User: The target is ribosomal silencing factor RsfS: MTYDELADFLVSTLAERKAQEIAVLDVRKLTYLTDLMLVATGTSRRHVVAVTDFLVSEAKRSKLSILGVEGKERADWVLVDLGDALVHVMRANVRDFYQLERLWTPLSSEERAM
The starting minibinder is: WSEEERAAAKNALKSIRESFNEQFSKIIKKANGIPEDEEIEEGAEEVKSPEGQKALEELRESFKKSILALIAAVQ

A model of the two together, with the target as the first chain:
């Protein structure tokens, strides 16, 4: 599965279960950790779990490796490790507090110029 | 980078997530009088007390440092 196919698959899967504000980050030039990072919002703990469970089920059906699922018990911030992608499913307050996706981008020209 | 190094970096991210997510939840629960065994409900998540706000600010700065250190280590 290509990077673009993987990104399209993950976005579609998250959207099908109505995850909110899906952000897609290409991190191939930033880190060897993974190729693709997604961040999406669940509207409740139950919604975070439901999105996560659907993602895991659809990933298995597409023969993707699932290397880990962390944080389902509290469901404030779930991390799904698919090897070439890391998917963060977070409650809104948790996502807004950490602003995780902003930390995985190159420094903007405006930040450097400051 | 070996697969072992990649796995170790992912474990570091998972540990950061677990530690900070737990601390974040505890600060909100303490600030809002929510028992540890209850969910934080939408609308009960705002922290207005100066002590709680300071704790969250310190946690956010520590989180940022931890993630940036990880990013620097895995470039």
């Amino acid at each position: 599965m290509t990077y673009d196919e993987l990104a399209d698959f993950l976005v579609s899967t998250l959207a099908e279960r109505k995850a909110q504000e899906i952000a897609v980050l290409d991190v191939r030039k930033l880190t060897y950790l993974t190729d693709l990072m997604l961040v999406a919002t669940g509207t409740s703990r139950r919604h975070v779990v439901a999105v996560t469970d659907f993602l895991v089920s659809e990933a298995k059906r597409s023969k993707l490796s699932i290397l880990g699922v962390e944080g389902k018990e509290r469901a404030d911030w779930v991390l799904v490790d698919l090897g070439d992608a890391l998917v963060h499913v977070m409650r809104a307050n948790v996502r807004d507090f950490y602003q995780l996706e902003r930390l995985w981008t190159p420094l903007s020209s405006e930040e450097r110029a400051m | 980078w070996s697969e072992e190094e990649r796995a170790a970096a992912k474990n570091a991210l998972k540990s950061i997530r677990e530690s900070f997510n737990e601390q974040f939840s505890k600060i909100i629960k303490k600030a809002n009088g929510i028992p540890e065994d209850e969910e934080i409900e939408e609308g009960a998540e705002e922290v207005k007390s100066p002590e709680g706000q300071k704790a969250l600010e310190e946690l956010r700065e520590s989180f940022k440092k931890s993630i940036l250190a990880l990013i620097a280590a895995v470039q």
Where does it sit?

Advisor: Its two helices cover a hydrophobic target surface including Trp77, Phe97, Tyr98, Leu103 and Trp104, and reach the target's Tyr32 loop and acidic Asp81 and Asp84. All structures and binding changes here are predicted, not measured.

User: Does K10R improve complementarity with the target?

Advisor: Yes, predicted binding improves, and this mutant becomes the baseline. Arginine keeps lysine's salt bridge to target Asp81 and hydrogen bond to the Gly83 backbone, adding a bond to the Leu33 backbone and packing against Leu86. Its branched tip probably reaches more acceptors at once.

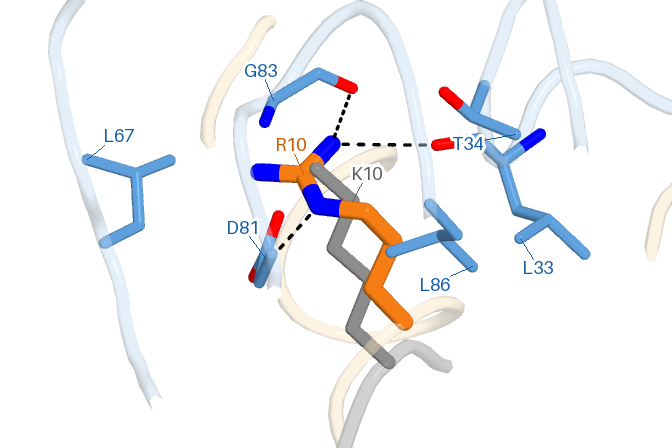
K10R, with the old side chain gray, the new one orange, and target residues including Leu33, Asp81 and Gly83 blue. The close-ups each come from a single predicted structure, whose polar contacts are dashed; the text counts only contacts that most of the models share.

User: Will the target be bound less tightly after E5F, F20W and I40W?

Advisor: Yes, far less tightly, by prediction. Phe5 gains packing against target Tyr32, but position 20 loses its backbone hydrogen bond to target Tyr98, and the binder's loop loses two salt bridges. No single substitution can be blamed.

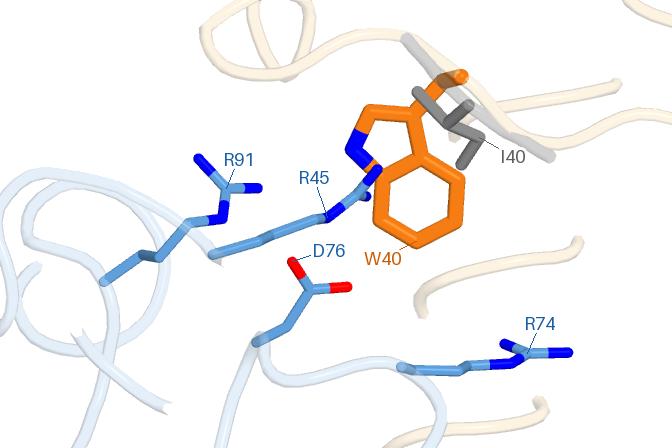
I40W beside target Arg45 and Arg74.

User: Does the I67Y, I71W, V74L mutant bind more tightly or more loosely than the baseline?

Advisor: Much more loosely, in the model. Tyr67 adds a hydrogen bond to target Trp104 and Trp71 touches more surface, but binder Arg6, Ala9 and Leu13 lose contacts. Extra bulk on the second helix may displace the first.

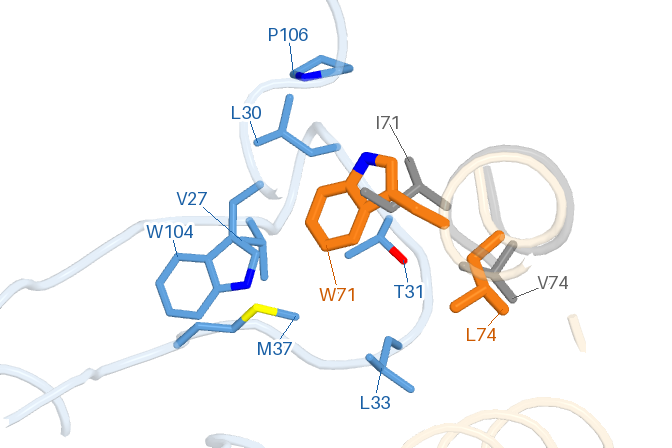
I71W and V74L near target Leu30, Leu33 and Trp104.

User: Should N21E be avoided?

Advisor: No, it boosts predicted binding and joins the baseline. Asparagine's hydrogen bonds to target Tyr98 give way to packing against Arg74. That positive neighbour may suit glutamate, but target Asp76 is also close, so the explanation is uncertain.

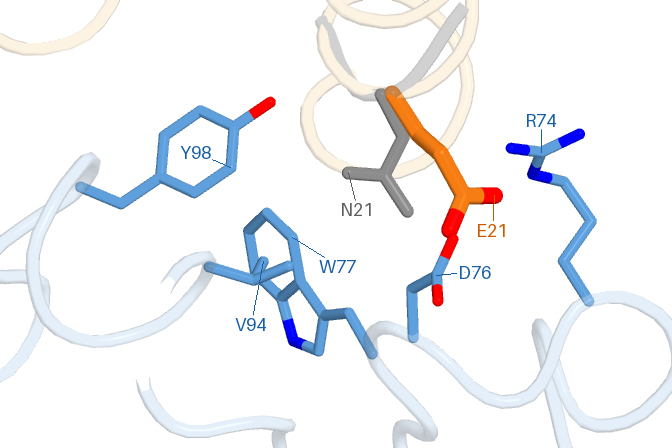
N21E near target Arg74, Asp76 and Tyr98.

User: Should I expect F20Y, E42L and I67L to boost binding?

Advisor: No, expect a steep decline. The mutant cannot be placed reliably, so its contacts are unknown. Leucine cannot, however, reproduce the salt bridge from binder Glu42 to target Arg91.

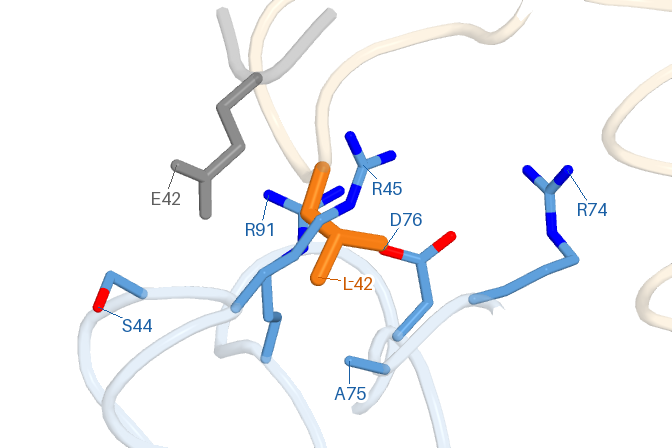
E42L overlaid on the baseline's pose, near target Arg45 and Arg91.

User: Do R6V, R17S and E41N improve the fit?

Advisor: No, predicted binding worsens greatly, and the pose is uncertain. In the baseline, Arg6 pairs with target Asp35 and Asp84, Arg17 bonds to the target's Trp77 backbone, and Glu41 makes little contact. Losing the arginines is the likelier cause.

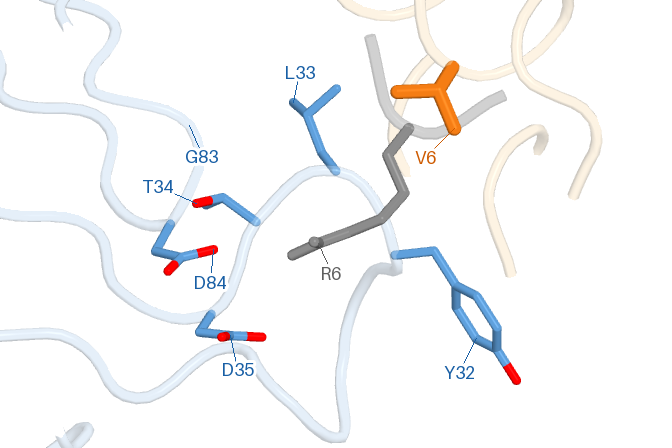
R6V near target Tyr32, Asp35 and Asp84.

User: Will binding be weaker after R10Y, I67P and Q75F?

Advisor: Yes, it is predicted to be far weaker. Tyr10 bonds to target Glu70 but gives up arginine's salt bridge and bonds to the target backbone. Pro67 loses the packing against target Leu100, Leu103 and Trp104, and may distort its helix. Phe75 finds no lasting contact.

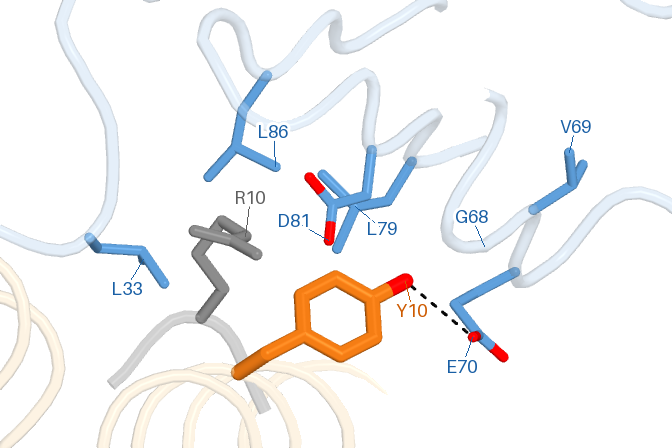
R10Y near target Glu70, Leu79 and Asp81.

User: Is binding tighter or looser with I40W, E42Y and K64L?

Advisor: Far looser, as modelled. Trp40 gains contact with target Arg74 and Leu64 still meets target Leu103. Tyr42, though, only grazes target Arg45, whereas glutamate bonds to that backbone and pairs with target Arg91.

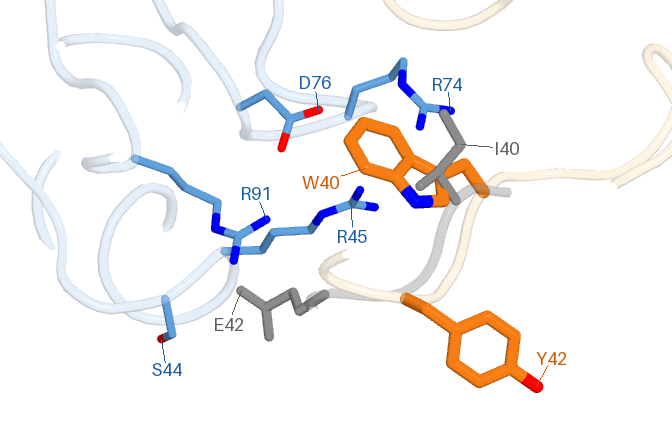
E42Y and I40W near target Arg45, Arg74 and Arg91.

User: Should R60F be avoided?

Advisor: Not necessarily; it is predicted to be neutral, so the baseline keeps Arg60. Phenylalanine loses a hydrogen bond to the target's Phe97 backbone but spreads onto Tyr98 and Gln99, perhaps an even trade.

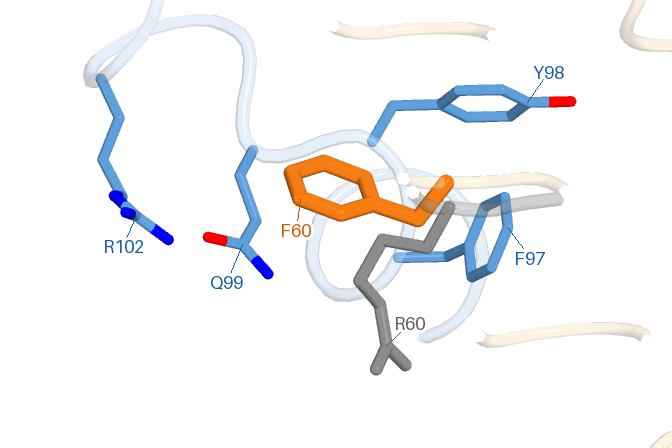
R60F beside target Phe97, Tyr98 and Gln99.

User: Should I expect a boost from Q75W?

Advisor: No, expect a large decline. Glutamine only brushes the target, while tryptophan lies against target Lys29 and Leu30. Binder Val74 loses its backbone hydrogen bonds to target Thr31 and Tyr32, suggesting that the ring pulls the tail out of line.

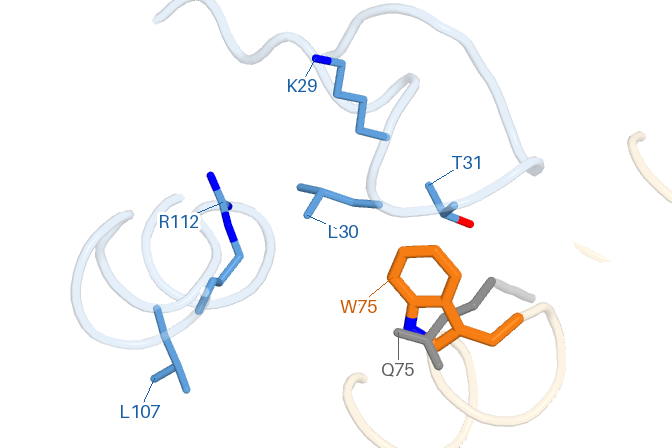
Q75W near target Lys29, Leu30 and Thr31.

User: Do R60F, I71V and Q75V improve complementarity?

Advisor: No, computed binding worsens sharply. The shorter Val71 keeps target Trp104 but loses Leu30, and Val75 has no stable partner. Since R60F alone is neutral, the valines or the combination are probably responsible.

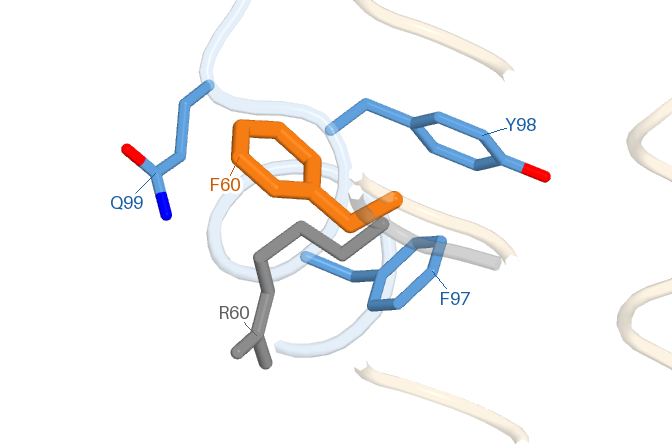
R60F in this mutant, beside target Phe97, Tyr98 and Gln99.

User: Will the target be held less tightly after K64E?

Advisor: No, about equally tightly in the prediction, and the baseline stands. Both side chains rest on target Leu103. Glutamate adds a salt bridge to target Arg102, whose benefit may be offset by the cost of shedding water.

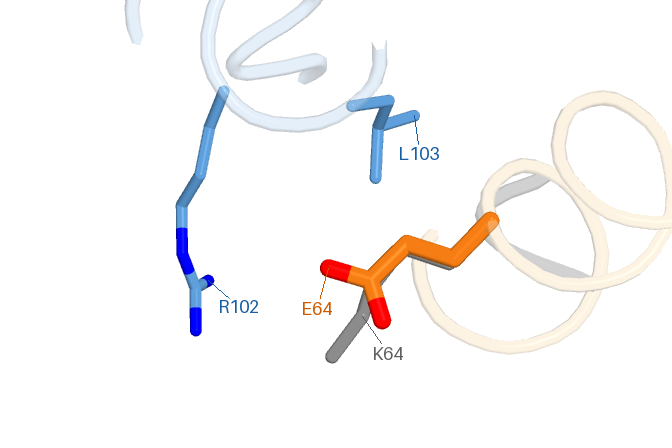
K64E beside target Arg102 and Leu103.

User: Does A9E tighten or loosen binding?

Advisor: It loosens predicted binding. Either residue touches target Leu33, but with glutamate, binder Val74 loses its backbone bonds to target Thr31 and Tyr32. A larger, charged group may fit poorly against this nonpolar spot.

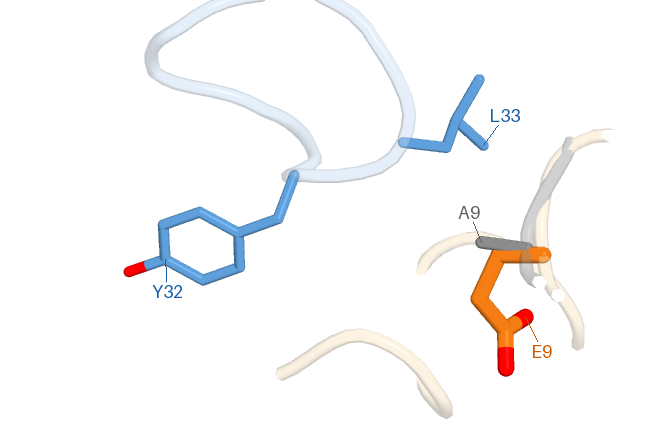
A9E beside target Tyr32 and Leu33.

User: Should I avoid I40M?

Advisor: Yes, predicted binding drops. The backbone bond to target Arg45 persists, and binder Glu45 even gains a hydrogen bond to target Asn93, so the contacts do not explain the drop.

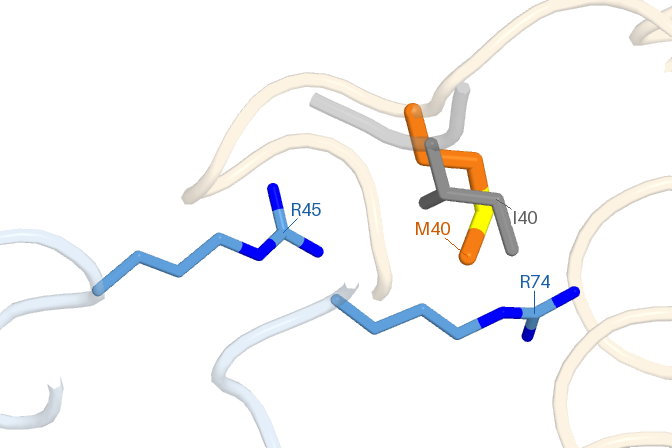
I40M near target Arg45 and Arg74.

User: Is L59M likely to boost binding?

Advisor: No, expect no real change, so Leu59 stays. Methionine keeps target Phe97 and also reaches Tyr98, while binder Glu21 pairs with target Arg74, without evident benefit.

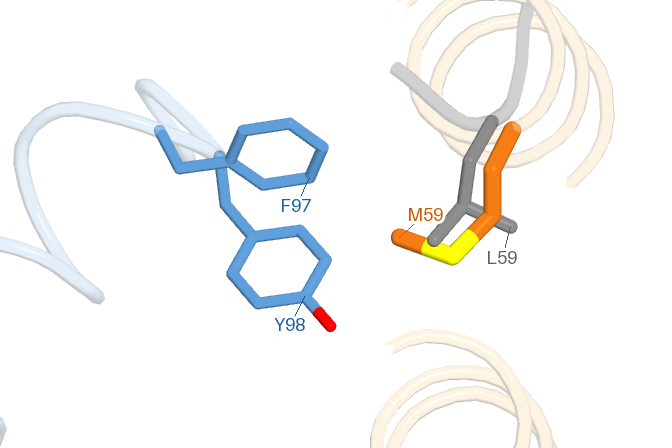
L59M beside target Phe97 and Tyr98.

User: Does L70I improve the fit at the interface?

Advisor: No, modelled binding is much worse. Leucine rests against target Leu33, whereas isoleucine makes no consistent contact, and binder Leu13 loses target Trp104. Branching closer to the backbone probably spoils the packing, despite the identical size.

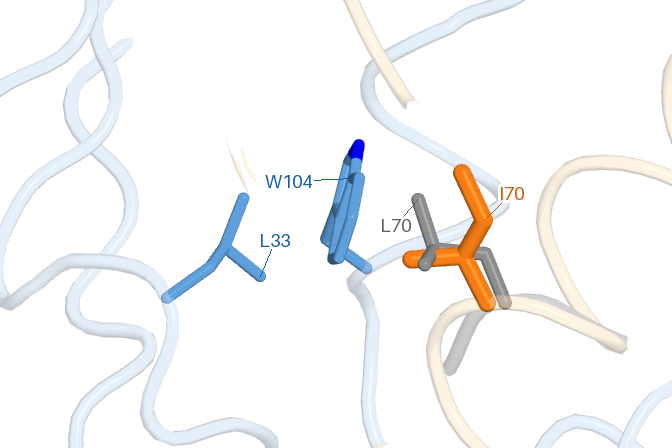
L70I near target Leu33 and Trp104.

User: Will K14N, R17K and V74Q weaken binding?

Advisor: Yes, a large loss is predicted. Lys17 retains arginine's partners and Gln74 hydrogen-bonds to target Thr31, but Asn14 drops the salt bridge to target Asp81. Binder Arg10 also loses its bonds to the target backbone, so the polar network may be loosening as a whole.

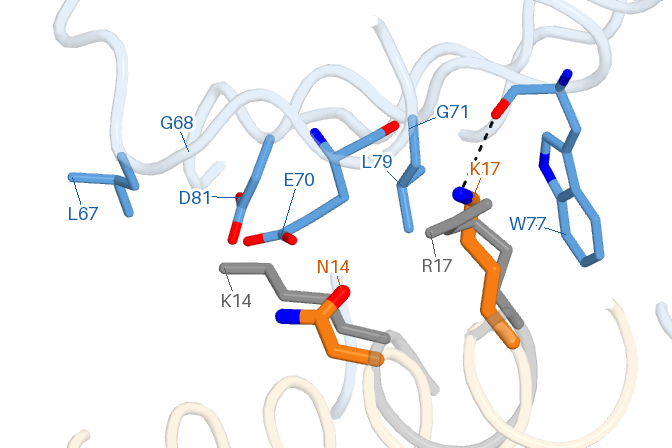
R17K and K14N near target Glu70, Trp77 and Asp81.

User: Does the W1P, F24R, V74T mutant bind more tightly or more loosely?

Advisor: More tightly, by prediction, and it becomes the baseline. Where phenylalanine touches only target Phe97, Arg24 also lies against Val94 and Tyr98 and forms a salt bridge with Asp76. Thr74 bonds to target Thr31 through its side chain and keeps the backbone pairing with Tyr32, which binder Pro1 still touches. The credit cannot be divided among the three.

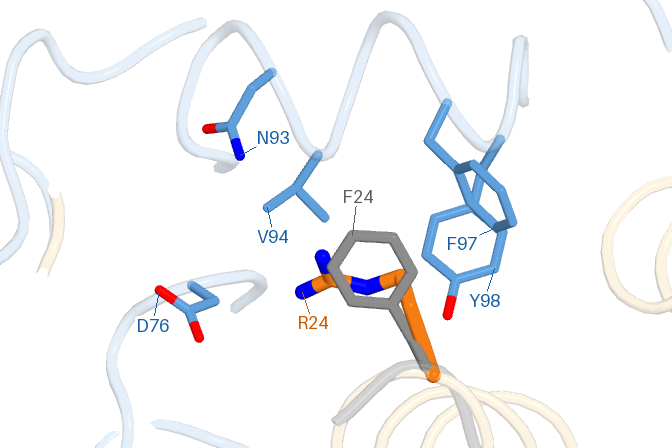
F24R near target Asp76, Val94, Phe97 and Tyr98.

User: Should E21A, K48D and R60K be avoided?

Advisor: Not necessarily; together they are neutral in the model, and the baseline is unchanged. Ala21 gives up the hydrogen bond to target Tyr98, Asp48 has no regular partner, and Lys60 still meets target Phe97. Binder Arg24 loses its salt bridge too, so neither that pairing nor Glu21 seems essential here.

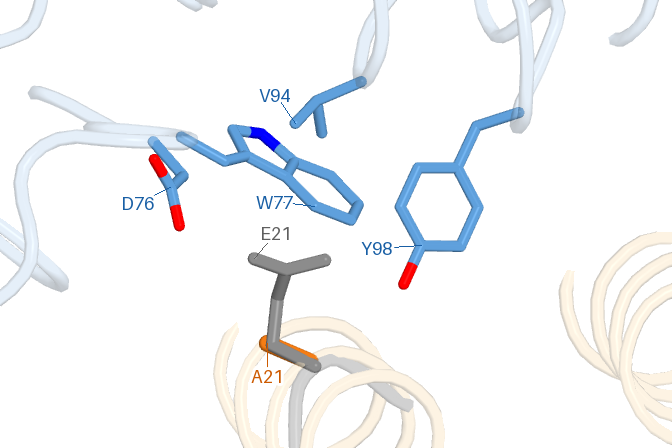
E21A near target Asp76, Trp77 and Tyr98.

User: Which design is best overall?

Advisor: The one carrying W1P, K10R, N21E, F24R and V74T, which has a confidently modelled interface and far better predicted binding than the start: PSEEERAAARNALKSIRESFEEQRSKIIKKANGIPEDEEIEEGAEEVKSPEGQKALEELRESFKKSILALIAATQ

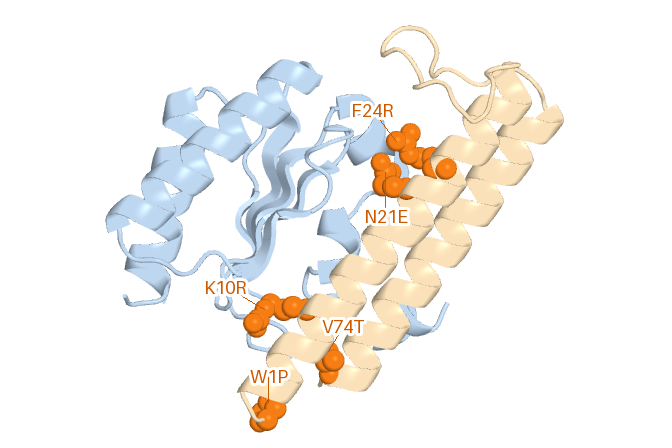
The final complex, with the target pale blue, the binder pale orange and the substituted side chains as orange spheres.

User: What does this target want from a binder?

Advisor: The predictions favor long, positive side chains along the first helix: Arg6 for target Asp35 and Asp84, Arg10 and Lys14 for target Asp81, and Arg17 for the target's Trp77 backbone. Of these, only Arg10 is tested alone. Glu21 helps but appears replaceable, and Arg24 belongs to a favorable combination. In the binder's loop, acidic Glu42 and Glu45 suit target Arg45 and Arg91.

On the second helix, they favor closely fitting hydrophobic residues: Phe63, Ile67 and Ile71 over the patch around target Leu103 and Trp104, and Leu70 against target Leu33. Valine or threonine at position 74 supports backbone pairing with target Tyr32, while binder positions 59, 60 and 64 tolerate some change.

They disfavor glutamate at binder position 9, methionine at 40, isoleucine at 70 and tryptophan at 75, as well as combinations that strip the first helix's arginines, replace Glu42 or crowd the end of the second helix.